The binder covers a surface of small ribosomal subunit protein uS8 from Candidatus Woykebacteria that is made largely of loops, bordered by helices and strands. It is a 64-residue minibinder that meets this surface with its second and third helices and the loop before them. Structures and outcomes alike are computed, with each change judged from a predicted interface and nothing measured.

Target sequence: MISDPIADMLTTIKNGYMAKKEVVRVPSSEFKKKLLKKLVDLEYIKSVIVDDSGKKIDIELLYRNSSPGIVRVKRISKPSLRVYVSKKRLPKVSLLSTIILSTPAGLLTAFEARGKGVGGEVICEVW

Starting binder, the first baseline: GFDELRREVKRIVEEFADYTRAVIFEELYYLFKRYVKKEGYDEEEVAIVIREEYERTKKELRSR

Co-folded model of the target and the binder:
């Protein structure tokens, strides 16, 4: 069995929104902290707090006028099949969704990666 | 070329500043469809301009 902690976290966030929860909790990792920080900056979630033990992350979900911050997620690159793209093969920038890549310059949206002229691993798509 | 589009995006983002990203982009979607379908602009080009102005306006609002 091949685990995918990033897919698990994204599913937990999505399910939390569907259940109208205020906070969801996931096991901590350095990559999850970076990805969640990016989601906070993009205003898809409200905040993140690593608990006192350092083992868990509490993710505060974002609602405005009863509307959730995220309505859909898709895991793209997986441990069973990684997806990398060069700058010339970046996903097209679409209006409604945001694709996040892991690049040498950090976690970037496809929009940001195009502006910086870098490619990378295509992590996920968020609506 | 996209001066009017940028002004319309700024107005919408400012008007809906208290809403989630998803709601703001639902409003911007109607503007996107007008430029792409009625005026024939390229989809990706219009999406890029809208996202540029969205980010610029959000940055302005945060600095106020």
């Amino acid at each position: 069995m091949i685990s995918d902690p990033i897919a698990d976290m994204l599913t937990t966030i999505k399910n939390g929104y569907m259940a109208k929860k205020e906070v969801v909790r996931v096991p901590s990792s350095e990559f999850k902290k970076k990805l969640l920080k990016k989601l906070v900056d993009l205003e898809y979630i409200k905040s993140v707090i690593v608990d006192d033990s350092g083992k868990k992350i509490d993710i505060e979900l974002l609602y405005r006028n009863s509307s959730p911050g995220i309505v859909r997620v898709k895991r793209i690159s997986k441990p069973s099949l990684r997806v990398y793209v060069s700058k010339k093969r970046l996903p097209k920038v679409s209006l409604l969704s945001t694709i996040i890549l892991s690049t040498p310059a950090g976690l970037l949206t496809a929009f940001e990666a195009r502006g910086k002229g870098v490619g990378g691993e295509v992590i996920c798509e968020v609506w | 070329g996209f001066d009017e589009l940028r002004r319309e995006v700024k107005r919408i983002v400012e008007e809906f500043a208290d809403y989630t990203r998803a709601v703001i982009f639902e409003e911007l979607y109607y503007l996107f469809k007008r430029y792409v379908k009625k005026e024939g602009y390229d989809e990706e080009e219009v999406a890029i301009v809208i996202r540029e102005e969205y980010e610029r306006t959000k940055k302005e609002l945060r600095s106020r």

## Mutant 1: positions 21 and 29

Tyrosine in place of Arg21, with methionine in place of Tyr29, gives a large predicted loss. In the baseline's second helix, Arg21 packs against and hydrogen-bonds to target Tyr44, while Tyr29 lies on target Leu95 and Leu96. The mutant cannot be placed reliably, so either substitution could be responsible.

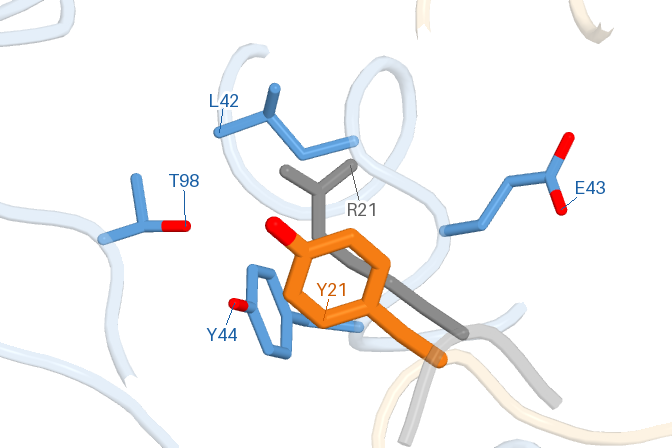
Tyrosine in place of Arg21 near target Leu42, Glu43 and Tyr44, with the old side chain gray, the new one orange and target residues blue. The close-ups each come from a single predicted structure, whose polar contacts are dashed; some don't hold up in repeat predictions, and the text doesn't count them.

## Mutant 2: positions 21 and 51

With glutamine in place of Arg21 and methionine in place of Arg51, the prediction is a loss. Arg51, in the third helix, hydrogen-bonds to the target backbone at Ser94, Leu95 and Ser97, which methionine cannot replicate. Glutamine also shortens the reach toward target Tyr44. No dependable pose emerges to separate these effects.

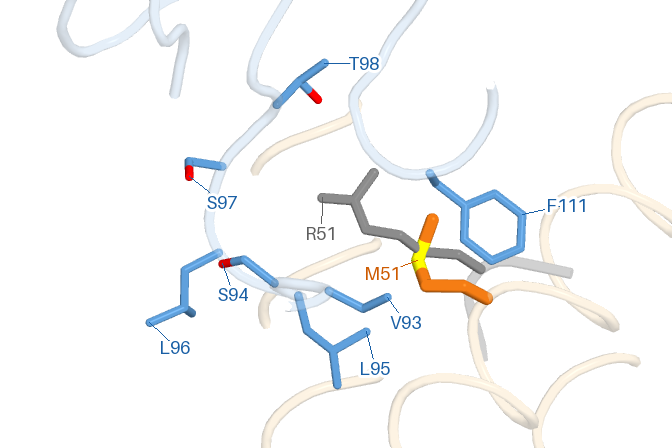
Methionine in place of Arg51, beside target Ser94, Leu95 and Ser97.

## Mutant 3: position 44

Glutamine in place of Glu44 brings a predicted gain and becomes the baseline. This third-helix residue gives up its salt bridge to target Arg114, keeps its contact with Lys92 and its hydrogen bond to the Val93 backbone, and now also packs against Val93. A neutral amide may sit more comfortably against that loop. Binder Thr20 also gains a hydrogen bond to the target's Pro68 backbone.

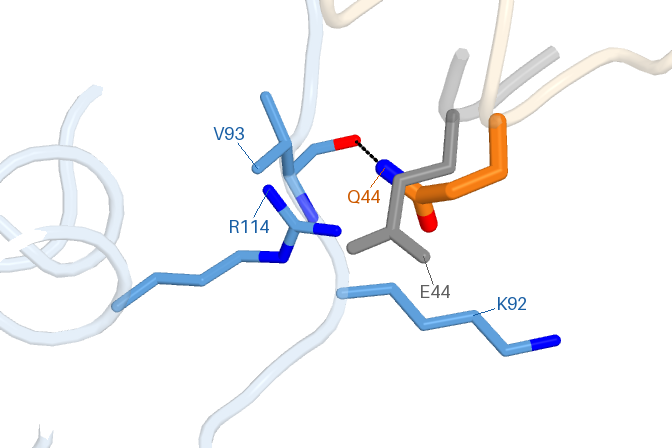
Glutamine in place of Glu44, with target Lys92, Val93 and Arg114.

## Mutant 4: positions 26 and 44

Asparagine in place of Glu26 and glutamate in place of Gln44 leave the prediction essentially unchanged, and neither is kept. Position 26 only grazes target Leu96 either way. Glu44 recovers the salt bridge to target Arg114 and stops packing against Val93. Since this reversal costs nothing evident, either Asn26 compensates or the preference for glutamine is modest.

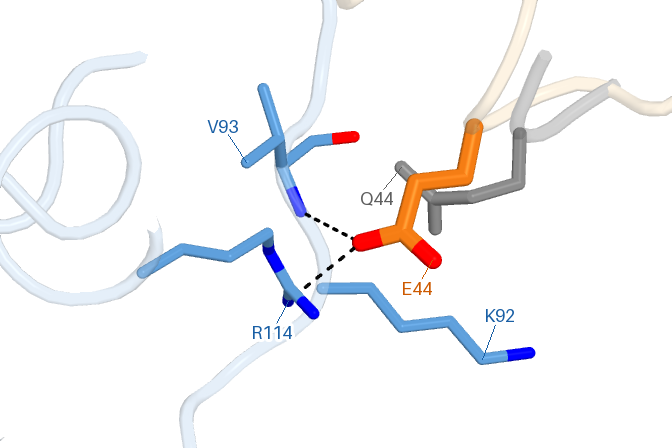
Glutamate in place of Gln44, with target Lys92, Val93 and Arg114.

## Mutant 5: positions 19 and 58

Asparagine in place of Tyr19, together with aspartate in place of Lys58, makes no real predicted difference, so the baseline stays. Loop residue 19 trades packing for a hydrogen bond to target Asn65, while Asp58 loses lysine's salt bridge to target Glu43. Binder Arg21 also loses its hydrogen bond to target Tyr44, and Arg62 finds the target's Asp41 backbone. These changes may cancel.

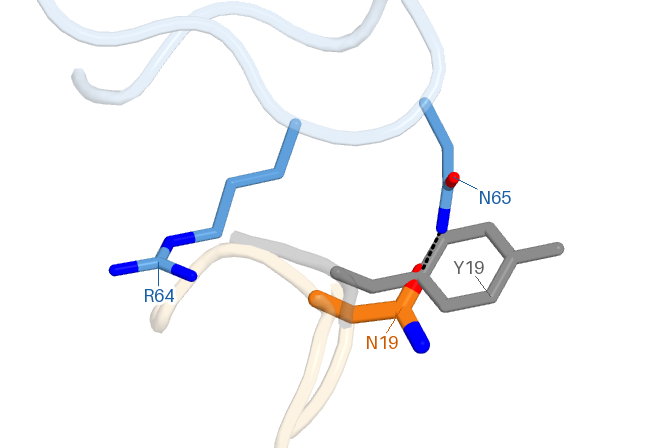
Asparagine in place of Tyr19, next to target Arg64 and Asn65.

## Mutant 6: position 51

A predicted loss follows from glycine in place of Arg51. The hydrogen bonds to the target backbone disappear, as does packing against target Phe111, and nothing replaces them. Glycine probably leaves a gap, and it also tends to destabilize helices.

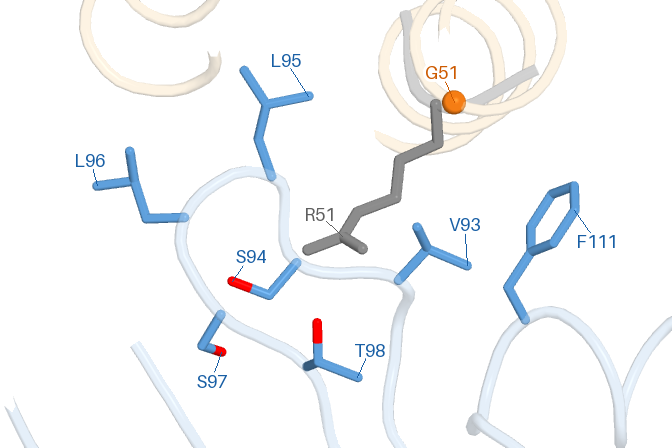
Glycine in place of Arg51, facing target Ser94, Leu95, Ser97 and Phe111.

## Mutant 7: positions 29 and 48

Proline in place of Tyr29 and tyrosine in place of Ile48 produce a large predicted loss. The original residues pack against target Leu95 and Leu96, and against Val93, respectively. Proline could disrupt the second helix, and tyrosine brings bulk and a hydroxyl to a nonpolar contact, but the pose is too uncertain to tell which matters.

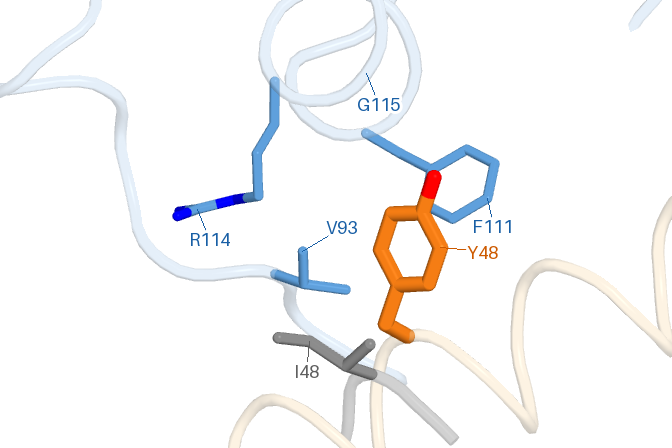
Tyrosine in place of Ile48, near target Val93, Phe111 and Arg114.

## Mutant 8: positions 20 and 48

For leucine in place of Thr20, paired with tyrosine in place of Ile48, the predicted loss is large. Thr20 nestles against the target loop from Arg64 to Gly69 and hydrogen-bonds to the Pro68 backbone. Leucine is bigger and lacks the hydroxyl. Again there is no trustworthy pose, and Tyr48, shared with the previous mutant, is suspect without having been tested alone.

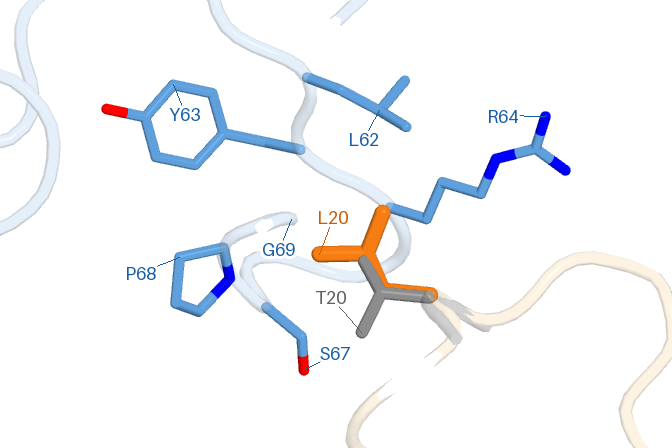
Leucine in place of Thr20, laid onto the earlier design's pose beside target Arg64, Ser67, Pro68 and Gly69.

## Mutant 9: positions 19 and 51

Glutamate in place of Tyr19 and leucine in place of Arg51 yield a predicted gain, and both enter the baseline. Glu19 hydrogen-bonds to target Asn65 where tyrosine only packed. Leu51 gives up arginine's backbone hydrogen bonds and settles against target Val93, Leu95 and Phe111. Nonpolar packing can apparently stand in for those bonds, although the credit belongs to the pair. Binder Thr20 loses touch with target Pro68.

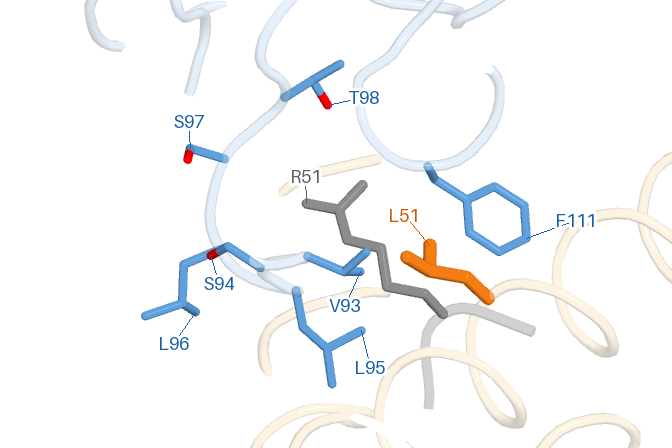
Leucine in place of Arg51, among target Val93, Leu95 and Phe111.

## Mutant 10: positions 22 and 48

The combination of arginine in place of Ala22 and phenylalanine in place of Ile48 is a predicted gain, and both are carried forward. Ala22 made no lasting contact, whereas arginine reaches target Val71 and hydrogen-bonds to Ser67. Ile48 had only brushed target Val93, Phe111 and Arg114, and the broader ring packs against them all. Both plausibly fill unused space.

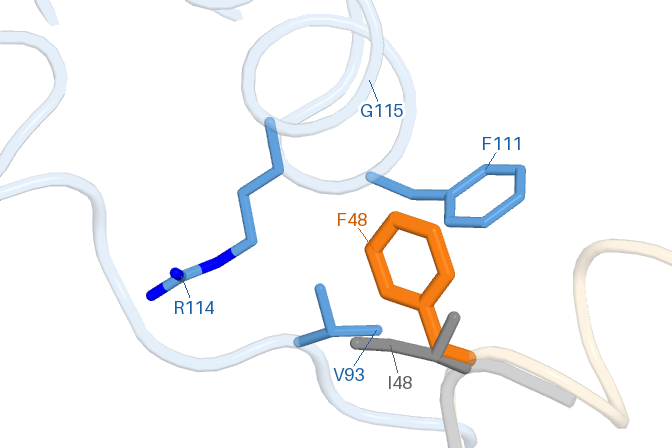
Phenylalanine in place of Ile48, with target Val93, Phe111 and Arg114.

## Mutant 11: position 25

Tyrosine in place of Phe25 causes a large predicted loss. The ring, on the second helix, still packs against target Leu95, but binder Thr20 and Arg21 lose their hydrogen bonds to target Ser67 and Tyr44, and Gln44 stops packing against target Val93. The added hydroxyl may be poorly accommodated, nudging the binder out of position.

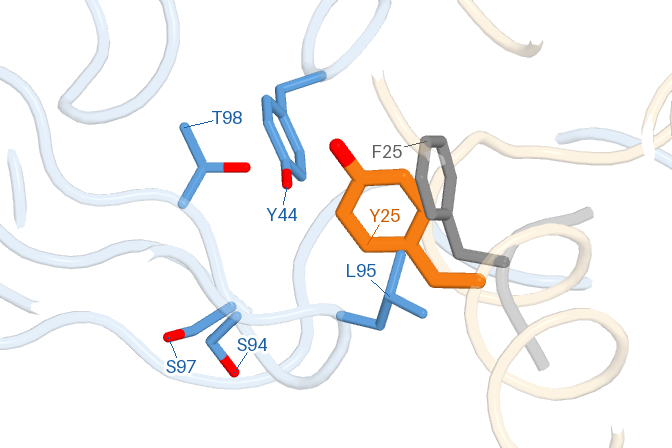
Tyrosine in place of Phe25, near target Tyr44, Leu95 and Thr98.

## Mutant 12: position 32

With alanine in place of Phe32 comes a predicted gain and a new baseline. The second-helix ring had packed against target Leu95, which alanine hardly reaches. No new contact explains the result, though relief of crowding is possible.

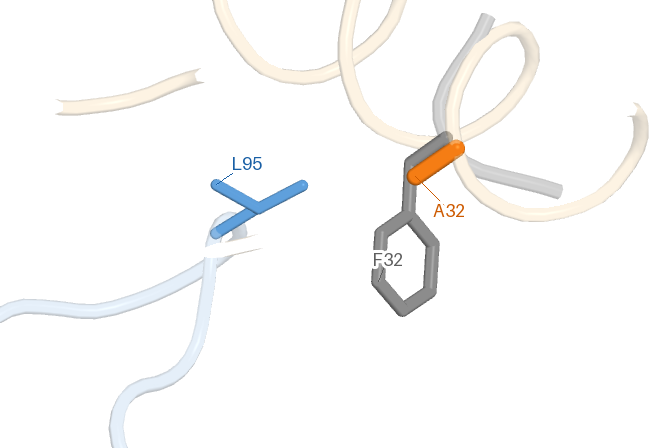
Alanine in place of Phe32, opposite target Leu95.

## Mutant 13: position 25

Methionine in place of Phe25 is neutral in the prediction and is not kept. It maintains the packing against target Leu95, although binder Ala47 loses its contact there. Set beside the tyrosine result, this suggests that nonpolar character matters more here than an aromatic ring.

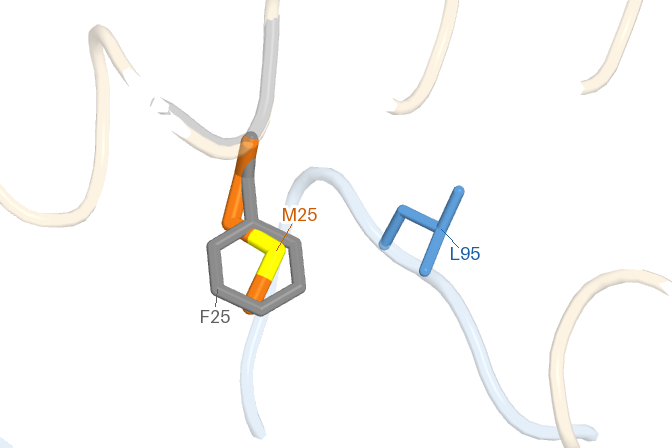
Methionine in place of Phe25, against target Leu95.

## Mutant 14: positions 48 and 52

Isoleucine in place of Phe48, plus glutamine in place of Glu52, leads to a predicted loss. Isoleucine again only skims target Val93, Phe111 and Arg114, while Gln52 packs against Phe111, which glutamate scarcely touched. Binder Arg21 also loses a hydrogen bond to the target's Leu42 backbone. The missing ring is the likelier cause, though it is not isolated.

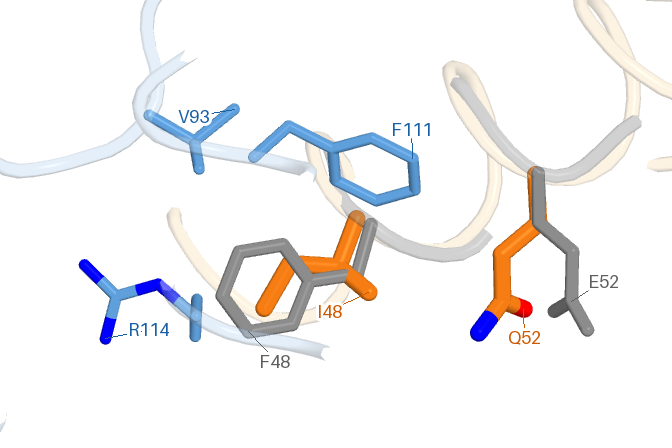
Isoleucine in place of Phe48 and glutamine in place of Glu52, with target Val93, Phe111 and Arg114.

## Mutant 15: positions 48 and 50

Tyrosine in place of Phe48 and phenylalanine in place of Ile50 amount to a predicted loss. Tyr48 keeps target Phe111 but lets go of Val93 and Arg114. Phe50 packs against target Leu95 as isoleucine did, while binder Ala47 loses that contact. Either the hydroxyl or the extra bulk at position 50 could be disturbing the third helix's fit.

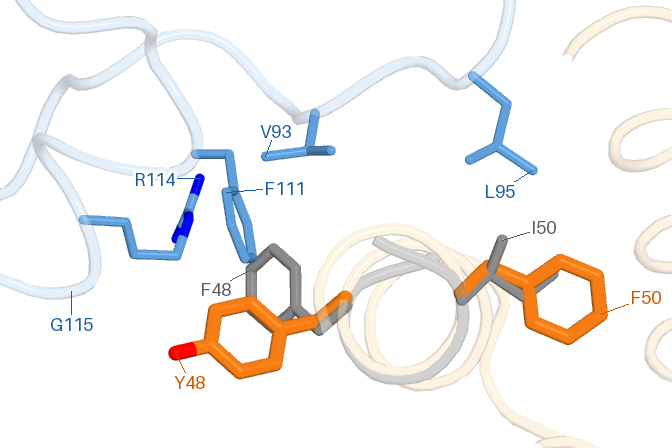
Tyrosine in place of Phe48 and phenylalanine in place of Ile50, with target Val93, Leu95, Phe111 and Arg114.

## Mutant 16: positions 23 and 62

Isoleucine in place of Val23 and lysine in place of Arg62 leave the prediction level, and the baseline stands. Position 23 remains marginal to target Ser67. Lys62 preserves the salt bridge to target Glu43, so either positive side chain seems adequate.

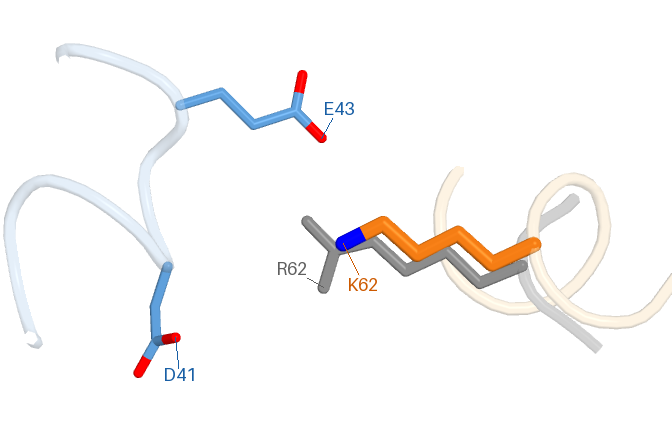
Lysine in place of Arg62, near target Asp41 and Glu43.

## What the predictions favor

The best design is mutant 12, carrying Glu19, Arg22, Ala32, Gln44, Phe48 and Leu51. Its interface is confidently modelled and represents a large predicted gain over the start.

Final binder: GFDELRREVKRIVEEFADETRRVIFEELYYLAKRYVKKEGYDEQEVAFVILEEYERTKKELRSR

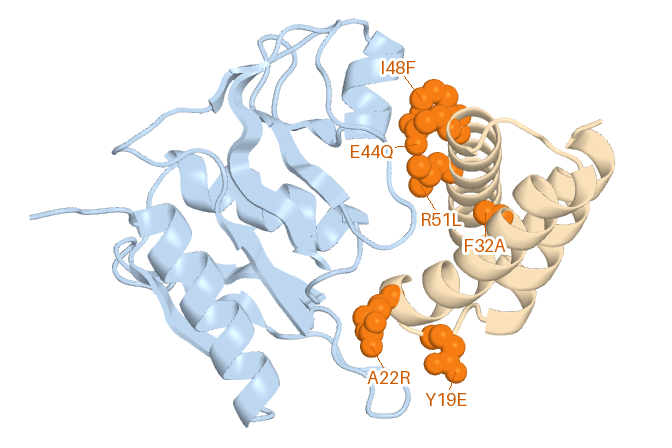
The whole final complex, with the target pale blue, the binder pale orange and side chains that differ from the start as orange spheres.

The predictions favor nonpolar packing over target Val93, Leu95 and Phe111. On the binder, that means phenylalanine at 48, leucine at 51, and phenylalanine or methionine at 25, supported by Ala47, Ile50 and Tyr29. Alanine is preferred to phenylalanine at 32, and glutamine has a tentative edge at 44.

Around this core they favor polar side chains: a hydrogen-bonding residue at 19 for target Asn65, Thr20 against the adjoining loop, Arg21 on target Tyr44 and Leu42, and Arg22 reaching target Val71. Positive residues at 58 and 62 pair with target Glu43, although the bridge from 58 may be dispensable.

The clearest things to avoid are tyrosine at 25 and glycine at 51. Tyrosine at 48 and replacements for Thr20, Arg21 or Tyr29 appear only in predicted losses, but always alongside another substitution, so those cautions are less certain.